Designing a minibinder against a DUF2147 domain protein

A site made of beta strands and loops poses a mixed chemical problem. Its nonpolar side chains need covering, while any backbone group buried in the process needs a hydrogen-bond partner to replace water. Here the site belongs to a DUF2147 domain-containing protein from Hyphomicrobiales, and the binder is a 71-residue, four-helix miniprotein. Every structure and effect below is predicted, and none rests on a binding measurement.

The target sequence: MSNLLRTIASVGVAALCGLAPVASYAATAQSLGTYQTTDRKMDFALALCGNSGKELCVTLAAARGDADTPQTHQFIGKYVVDHAKPSGKNTWKGSMTVQGYTMNGTLTLKPGVNFVMHGCAYVVVCNDFTLIPALQ

The starting binder: GRRERLIRRLRRLARELGRPEDGAAEYLAEHFPDRTERQLDEYERFHAERGIPDAREAAERFRAAQEARRA

Modelled complex:
Amino acid sequence: MSNLLRTIASVGVAALCGLAPVASYAATAQSLGTYQTTDRKMDFALALCGNSGKELCVTLAAARGDADTPQTHQFIGKYVVDHAKPSGKNTWKGSMTVQGYTMNGTLTLKPGVNFVMHGCAYVVVCNDFTLIPALQ
Amino acid sequence: GRRERLIRRLRRLARELGRPEDGAAEYLAEHFPDRTERQLDEYERFHAERGIPDAREAAERFRAAQEARRA
Repeated sequence: MSNLLRTIASVGVAALCGLAPVASYAATAQSLGTYQTTDRKMDFALALCGNSGKELCVTLAAARGDADTPQTHQFIGKYVVDHAKPSGKNTWKGSMTVQGYTMNGTLTLKPGVNFVMHGCAYVVVCNDFTLIPALQ
Repeated sequence: GRRERLIRRLRRLARELGRPEDGAAEYLAEHFPDRTERQLDEYERFHAERGIPDAREAAERFRAAQEARRA
């Protein structure tokens, strides 16, 4: 009659599963490329993010010429889209924040073709923001 | 001027819809005055023609109609 052998096996497994740092590595961003405004004056870095690796993060990576105002410059390196939730193939729902202005809507990527944010402020004032692939 | 009138129209709309005031009114009036005015004019005409008493319902039906035209 040996309850001791079964007890020893149970203790070792429980302690290791709860603290594994491997879940942290699963959150590493995967680049979807750099997209630009149609005048090519602003660059946006698109990446998959979040614990699932399926959410969308978009960073303002650069601004040039008359697009590089003091107001815009302070946001370089920051998220303009923060962990938007997947809602279909290459499609996410979330918000985009531009200089005190937030709109909610749908973000759609056609790889190598464009990236479009369609959203509305105050329900009825809607805009499309279209980005094109950066030149290589 | 035109900018200040657009901001007032947008803030009135936000209040009617129970939306928080933010920087969107100033941003839209500064950067997209023509498109913003056109969309507000279209919405106000839609609302008046339909006679929908609830402002939120009127706005949502207008948005649905706009989205249908895009498809």

At the start, binder helices 1 and 2 gather around the target's loop residue Tyr122, with helix 2 also reaching Tyr101. Helices 3 and 4 cover the target from Val123 to Asp128, along with His118 and Cys120. All substitutions are in the binder, and each trial is compared with the template, meaning the best design so far.

Trial 1 changes alanine 24 to serine, in helix 2, and predicted affinity falls sharply. The alanine packs against the target's Tyr101 and Tyr122, whereas the variant has no reliable pose. A hydroxyl is probably costly to bury between those aromatic rings.

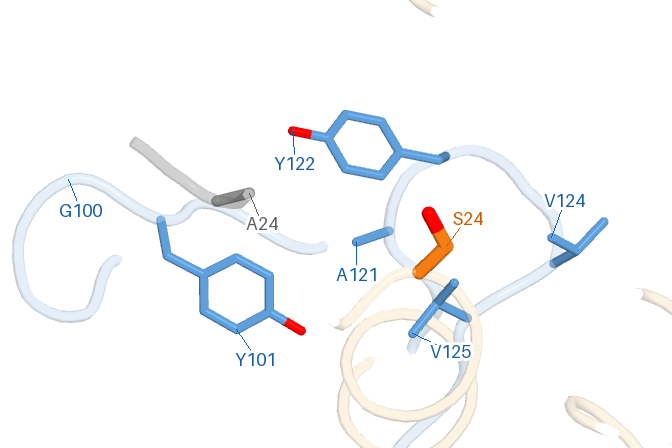
Alanine 24 to serine near target Tyr101 and Tyr122, with the old side chain gray, the new one orange and target residues blue. In every panel, a dashed line is a polar contact in that particular model; a bond that most other predictions lack is treated as absent in the text.

Trial 2, arginine 35 to asparagine in helix 3, is expected to enhance affinity. The arginine lies against the target's Asn127 and hydrogen bonds to it. Asparagine keeps a bond to Asn127 and adds one to the backbone of Cys126, suggesting that a short amide suits this strand. Elsewhere, binder Leu13 gains contact with target Val124, and binder Leu28 leaves Tyr101. This variant becomes the template.

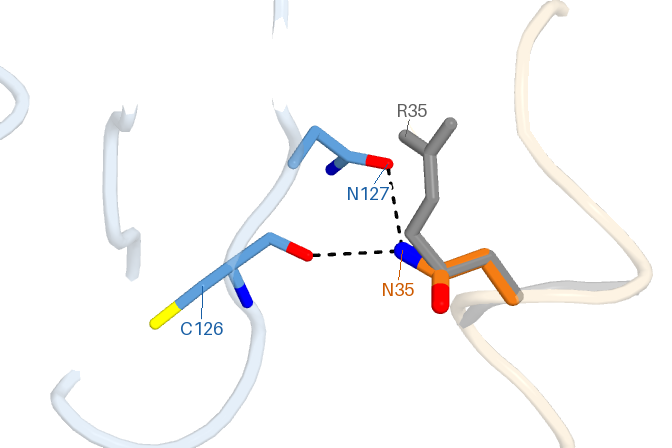
Arginine 35 to asparagine beside target Cys126 and Asn127.

Trial 3 combines leucine 10 to phenylalanine, alanine 24 to glycine and phenylalanine 62 to valine, and predicted affinity drops steeply. Phe10 in helix 1 keeps the target's Tyr122 and adds Val125, while Val62 in helix 4 still meets Val124. Gly24, however, loses Tyr122 and only grazes Tyr101, and binder Ala25 loses its backbone hydrogen bond to Tyr122. A loosened grip on the tyrosines is plausible, though no single substitution can be blamed.

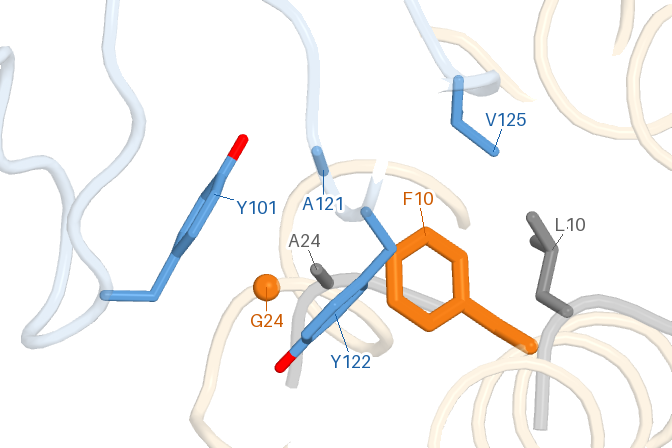
Leucine 10 to phenylalanine and alanine 24 to glycine, with target Tyr101, Tyr122 and Val125.

In trial 4, arginine 19 to glutamate is expected to reduce affinity greatly. This loop arginine only brushes the target's Tyr122 and Val123, yet reversing its charge leaves no dependable pose. Such light contacts do not explain the result.

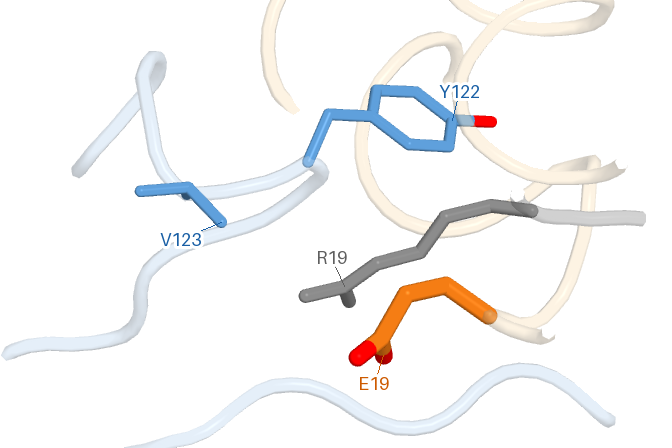
Arginine 19 to glutamate near target Tyr122 and Val123.

Trial 5 makes leucine 10 to lysine, glutamine 39 to asparagine and glutamate 67 to histidine. Predicted affinity falls a long way, and the complex cannot be modelled with confidence. In the template, Leu10 covers the target's Tyr122, Gln39 in helix 3 rests on Val125 and Cys126 and bonds to the Cys126 backbone, and Glu67 in helix 4 bonds to His118. A buried charge, a shortened amide or the missing carboxylate could each be responsible.

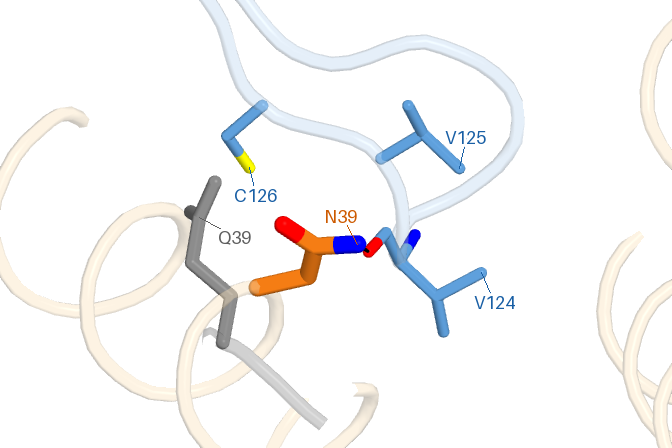
Glutamine 39 to asparagine beside target Val124, Val125 and Cys126.

With leucine 13 to aspartate, glycine 23 to tryptophan and glutamine 39 to phenylalanine, trial 6 is expected to reduce affinity severely. No trustworthy pose emerges. Aspartate puts charge where Leu13 in helix 1 meets the target's Tyr122 and Val124, and phenylalanine cannot make the glutamine's bond to Cys126. Tryptophan may also crowd a loop where glycine just skims Tyr101. These effects cannot be separated.

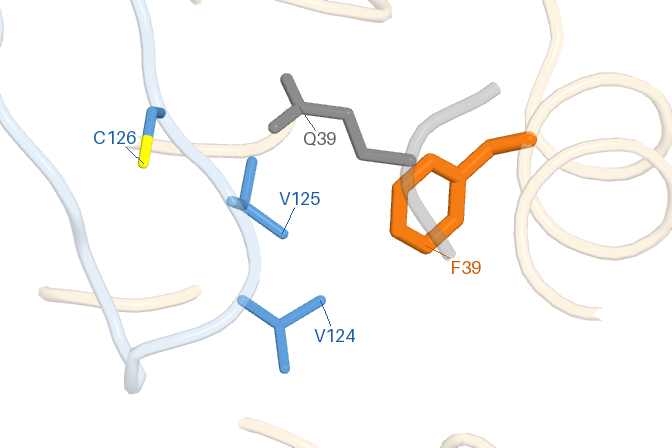
Glutamine 39 to phenylalanine beside target Val124, Val125 and Cys126.

Trial 7, tyrosine 43 to phenylalanine in helix 3, leaves predicted affinity about the same. Both rings pack against the target's Val124, so the hydroxyl appears to add little. The template keeps its tyrosine.

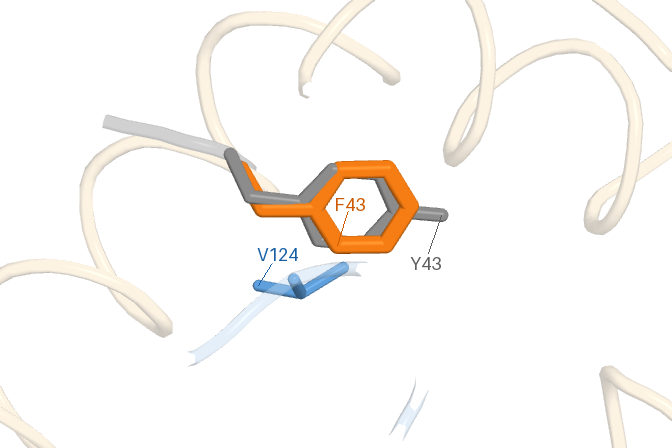
Tyrosine 43 to phenylalanine next to target Val124.

Trial 8 brings alanine 25 to serine, threonine 36 to valine and glutamine 39 to tryptophan, and predicted affinity falls. Ser25 still hydrogen bonds to the target's Tyr122, and Trp39 preserves the glutamine's packing and its bond to the Cys126 backbone. The losses center on target Val125, which position 36 in helix 3 now scarcely reaches and binder Leu28 no longer contacts. Poorer coverage of that valine may be the cost of this combination.

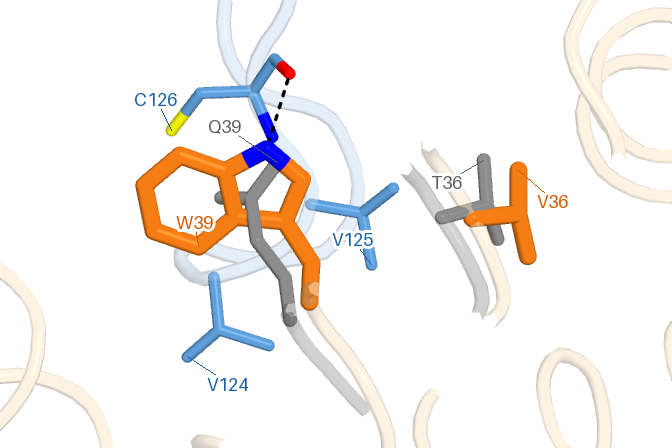
Glutamine 39 to tryptophan and threonine 36 to valine, with target Val124, Val125 and Cys126.

In trial 9, arginine 3 to isoleucine in helix 1 lowers predicted affinity drastically. The arginine has no persistent contact with the target, yet the variant cannot be placed reliably. The interface offers no explanation, although an effect on the binder's own fold is possible.

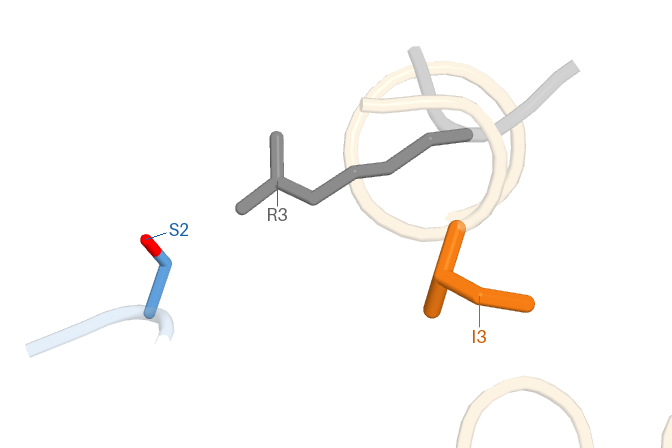
Arginine 3 to isoleucine, shown with target Ser2.

Trial 10 joins arginine 19 to glutamate, alanine 24 to methionine and tyrosine 27 to tryptophan, and predicted affinity rises. Met24 retains both target tyrosines and adds Ala121. In the same helix, Tyr27 covers target Val98 and Tyr101, while the larger Trp27 also spreads over Gln99, Met103 and Phe129 and hydrogen bonds to Gln99. Glu19 and binder Leu28 now pack on Tyr122, although binder Asp22 loses its bond to it.

Broader nonpolar coverage is a likely reason, but the credit belongs to the set. The same glutamate fares badly alone in trial 4, so its effect seems to depend on its neighbors. All three substitutions enter the template.

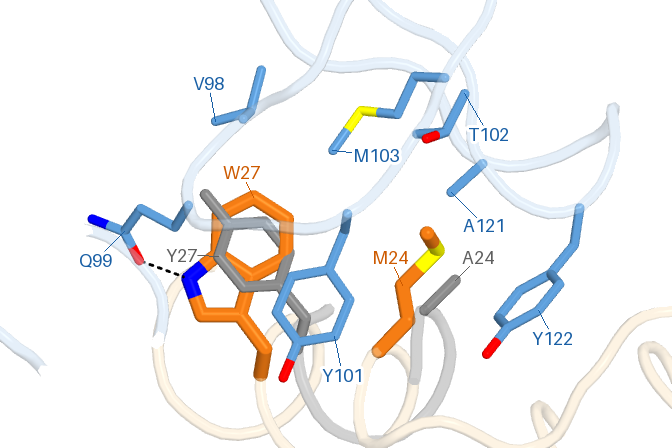
Tyrosine 27 to tryptophan and alanine 24 to methionine, with target Val98, Gln99, Tyr101, Met103, Ala121 and Tyr122.

Trial 11, comprising leucine 28 to histidine, tyrosine 43 to phenylalanine and arginine 63 to glutamine, is expected to reduce affinity. Leu28 sits against the target's Tyr122 and Val125, whereas the more polar histidine makes only glancing contacts. In helix 4, Gln63 keeps target Cys120 and Val123, including a bond to the Val123 backbone, but gives up the arginine's packing on Cys126 and its bond to the Val124 backbone. Binder Trp27 also loses its bond to Gln99. Phe43 still meets Val124 and is neutral in trial 7, making the other two substitutions likelier causes.

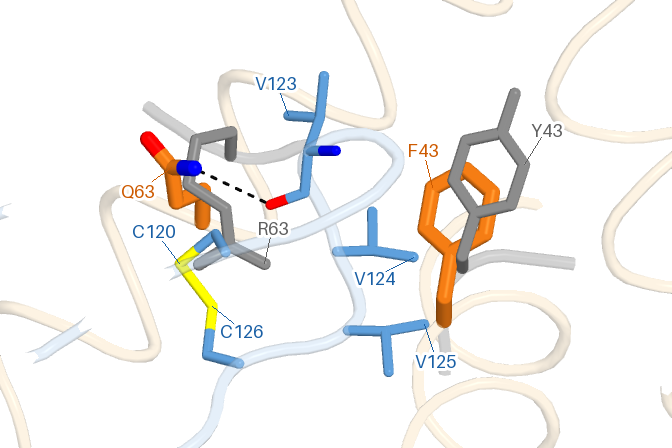
Arginine 63 to glutamine and tyrosine 43 to phenylalanine, with target Cys120 and Val123 through Cys126.

Trial 12 makes aspartate 22 to glutamate, phenylalanine 62 to proline and arginine 63 to leucine, and predicted affinity plunges. Loop position 22 touches the target only lightly either way. Proline abandons target Val124 and probably distorts helix 4, while leucine packs on Cys120 and Val123 without the arginine's bonds to the target backbone. Binder Glu19 and Pro20 now meet Tyr101, and Trp27 loses Tyr101, Met103 and its bond to Gln99, suggesting that the combination shifts the whole pose.

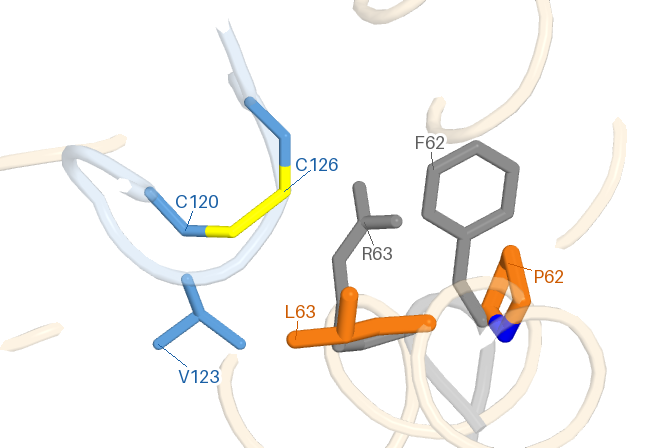
Arginine 63 to leucine and phenylalanine 62 to proline, with target Cys120, Val123 and Cys126.

Trial 13, methionine 24 to isoleucine, is expected to reduce affinity markedly. Isoleucine keeps both target tyrosines but trades Ala121 for Met103, and binder Trp27 loses Tyr101 and Met103. Since alanine and methionine both fit here, branching near the backbone may be what disturbs the neighboring tryptophan.

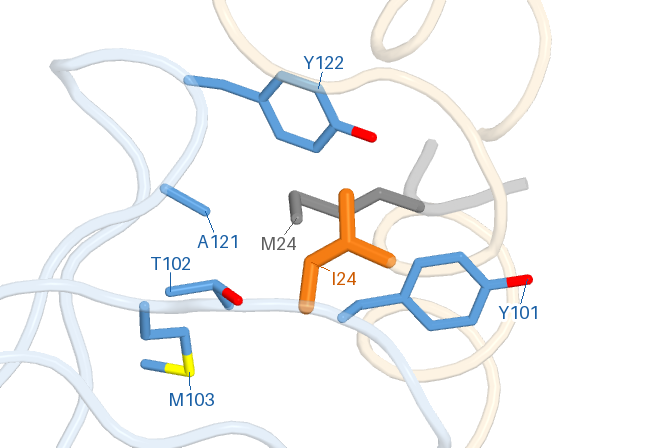
Methionine 24 to isoleucine among target Tyr101, Met103, Ala121 and Tyr122.

For glutamate 19 to tryptophan in trial 14, predicted affinity is essentially unchanged. Either side chain packs against the target's Tyr122, so this template apparently neither needs the negative charge nor profits from a large ring. Glu19 stays.

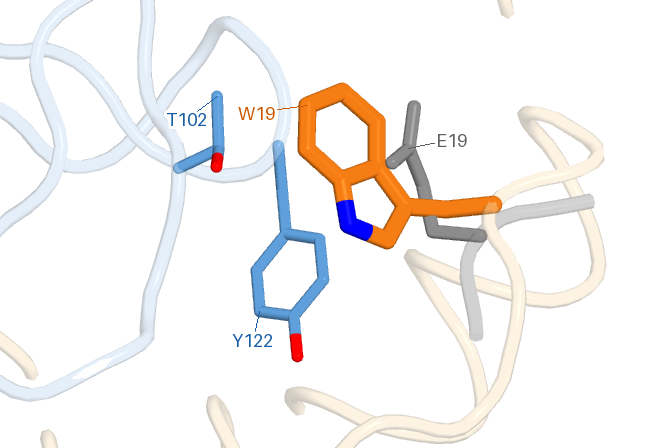
Glutamate 19 to tryptophan with target Thr102 and Tyr122.

Predicted affinity falls with trial 15, tryptophan 27 to asparagine. The small amide retains the target's Tyr101 but loses Val98, Gln99, Met103 and Phe129. New packing between binder Glu67 and target His118 does not compensate. This single substitution supports the idea that the broad ring earns its place by covering nonpolar surface.

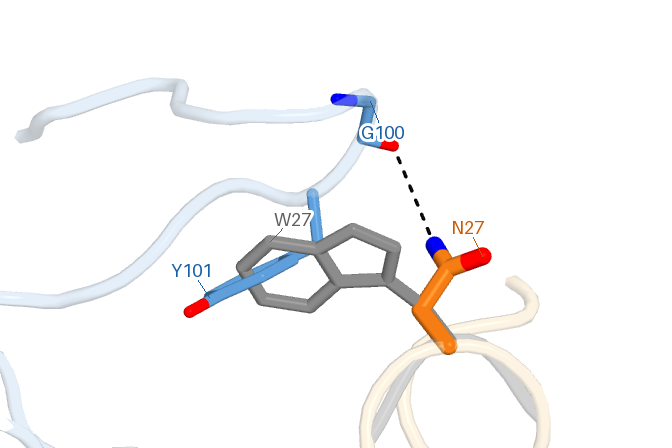
Tryptophan 27 to asparagine near target Gly100 and Tyr101.

Trial 16 revisits tyrosine 43 to phenylalanine on the current template, and predicted affinity holds about level. Packing against the target's Val124 again survives removal of the hydroxyl, and the template is unchanged.

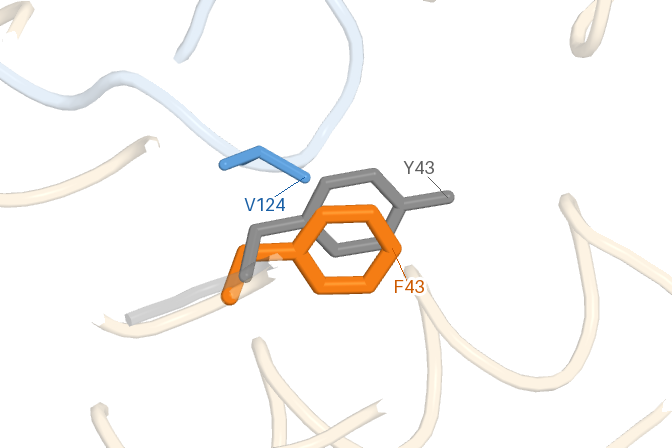
Tyrosine 43 to phenylalanine beside target Val124.

Trial 17 combines leucine 10 to tyrosine, glycine 23 to phenylalanine and glutamate 67 to threonine, and is expected to reduce affinity greatly. The variant has no convincing pose. Larger rings may crowd the target's Tyr122 at position 10 or Tyr101 at position 23, and threonine may be too short to keep the bond to His118, but none is tested alone.

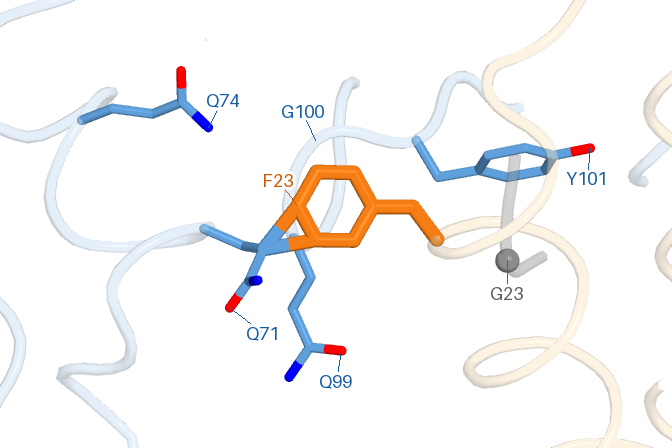
Glycine 23 to phenylalanine near target Gln99, Gly100 and Tyr101.

In trial 18, phenylalanine 62 to isoleucine sends predicted affinity far down. The ring packs against the target's Val124, and its replacement yields no reliable pose. Valine and proline here also appear in much poorer variants, so nonpolar character alone seems insufficient. The ring may support the binder's core as well as the interface.

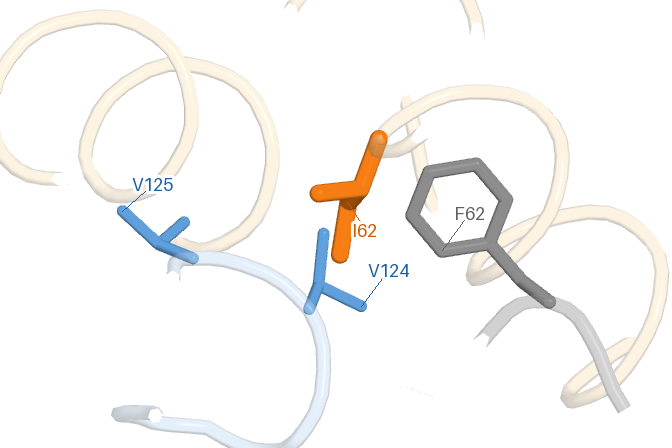
Phenylalanine 62 to isoleucine near target Val124 and Val125.

Trial 19, arginine 63 to histidine, is expected to enhance affinity. Histidine keeps the packing on target Cys120 and Val123 and the bond to the Val123 backbone. It gives up Cys126 and the bond to the Val124 backbone, which binder Gln66 now supplies, and binder Trp27 loses its packing on Gln99. The compact ring may make room for Gln66. Glutamine in trial 11 makes the same direct contacts as histidine, so those alone do not explain the gain. His63 is carried forward.

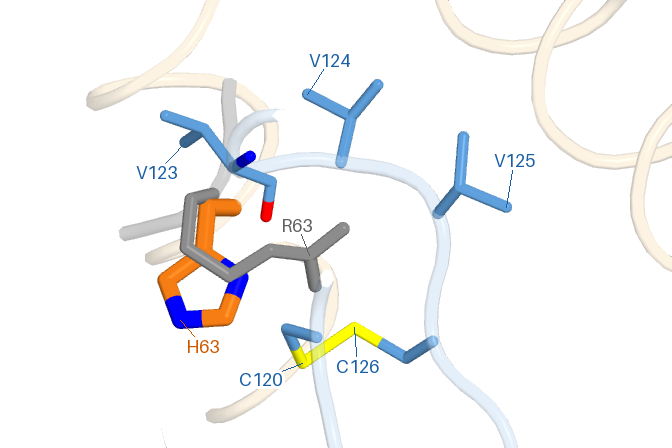
Arginine 63 to histidine with target Cys120 and Val123 through Cys126.

This variant is the best overall, with a confidently modelled interface and a predicted affinity far above the starting binder's. It differs from the start by Glu19, Met24, Trp27, Asn35 and His63.

The final binder: GRRERLIRRLRRLARELGEPEDGMAEWLAEHFPDNTERQLDEYERFHAERGIPDAREAAERFHAAQEARRA

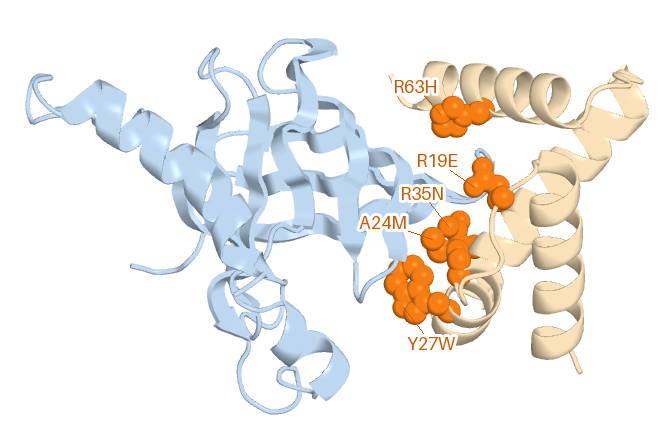
The final complex, with the target pale blue, the binder pale orange and side chains that differ from the start as orange spheres.

The predictions favor a binder that surrounds the target's Tyr122 with nonpolar side chains, here Leu10, Leu13, Ala14, Leu17, Met24 and Leu28, while the Ala25 backbone hydrogen bonds to it. Position 24 prefers an unbranched nonpolar residue, and position 27 a broad aromatic over target Val98, Tyr101 and Met103. Target Val124 is best served by Phe62 together with either tyrosine or phenylalanine at position 43.

Along the target backbone, the predictions favor hydrogen-bonding side chains, with binder Asn35 and Gln39 at Cys126, His63 at Val123 and Gln66 at Val124. Binder Glu67 bonds to His118 and Arg70 forms a salt bridge with Asp128, though neither is tested alone. They argue against serine or isoleucine at 24, asparagine at 27, isoleucine at 62 or 3, and Glu19 without the accompanying changes in helix 2. Charge at 10 or 13 and bulk at 23 also look risky, but that evidence comes only from combined substitutions.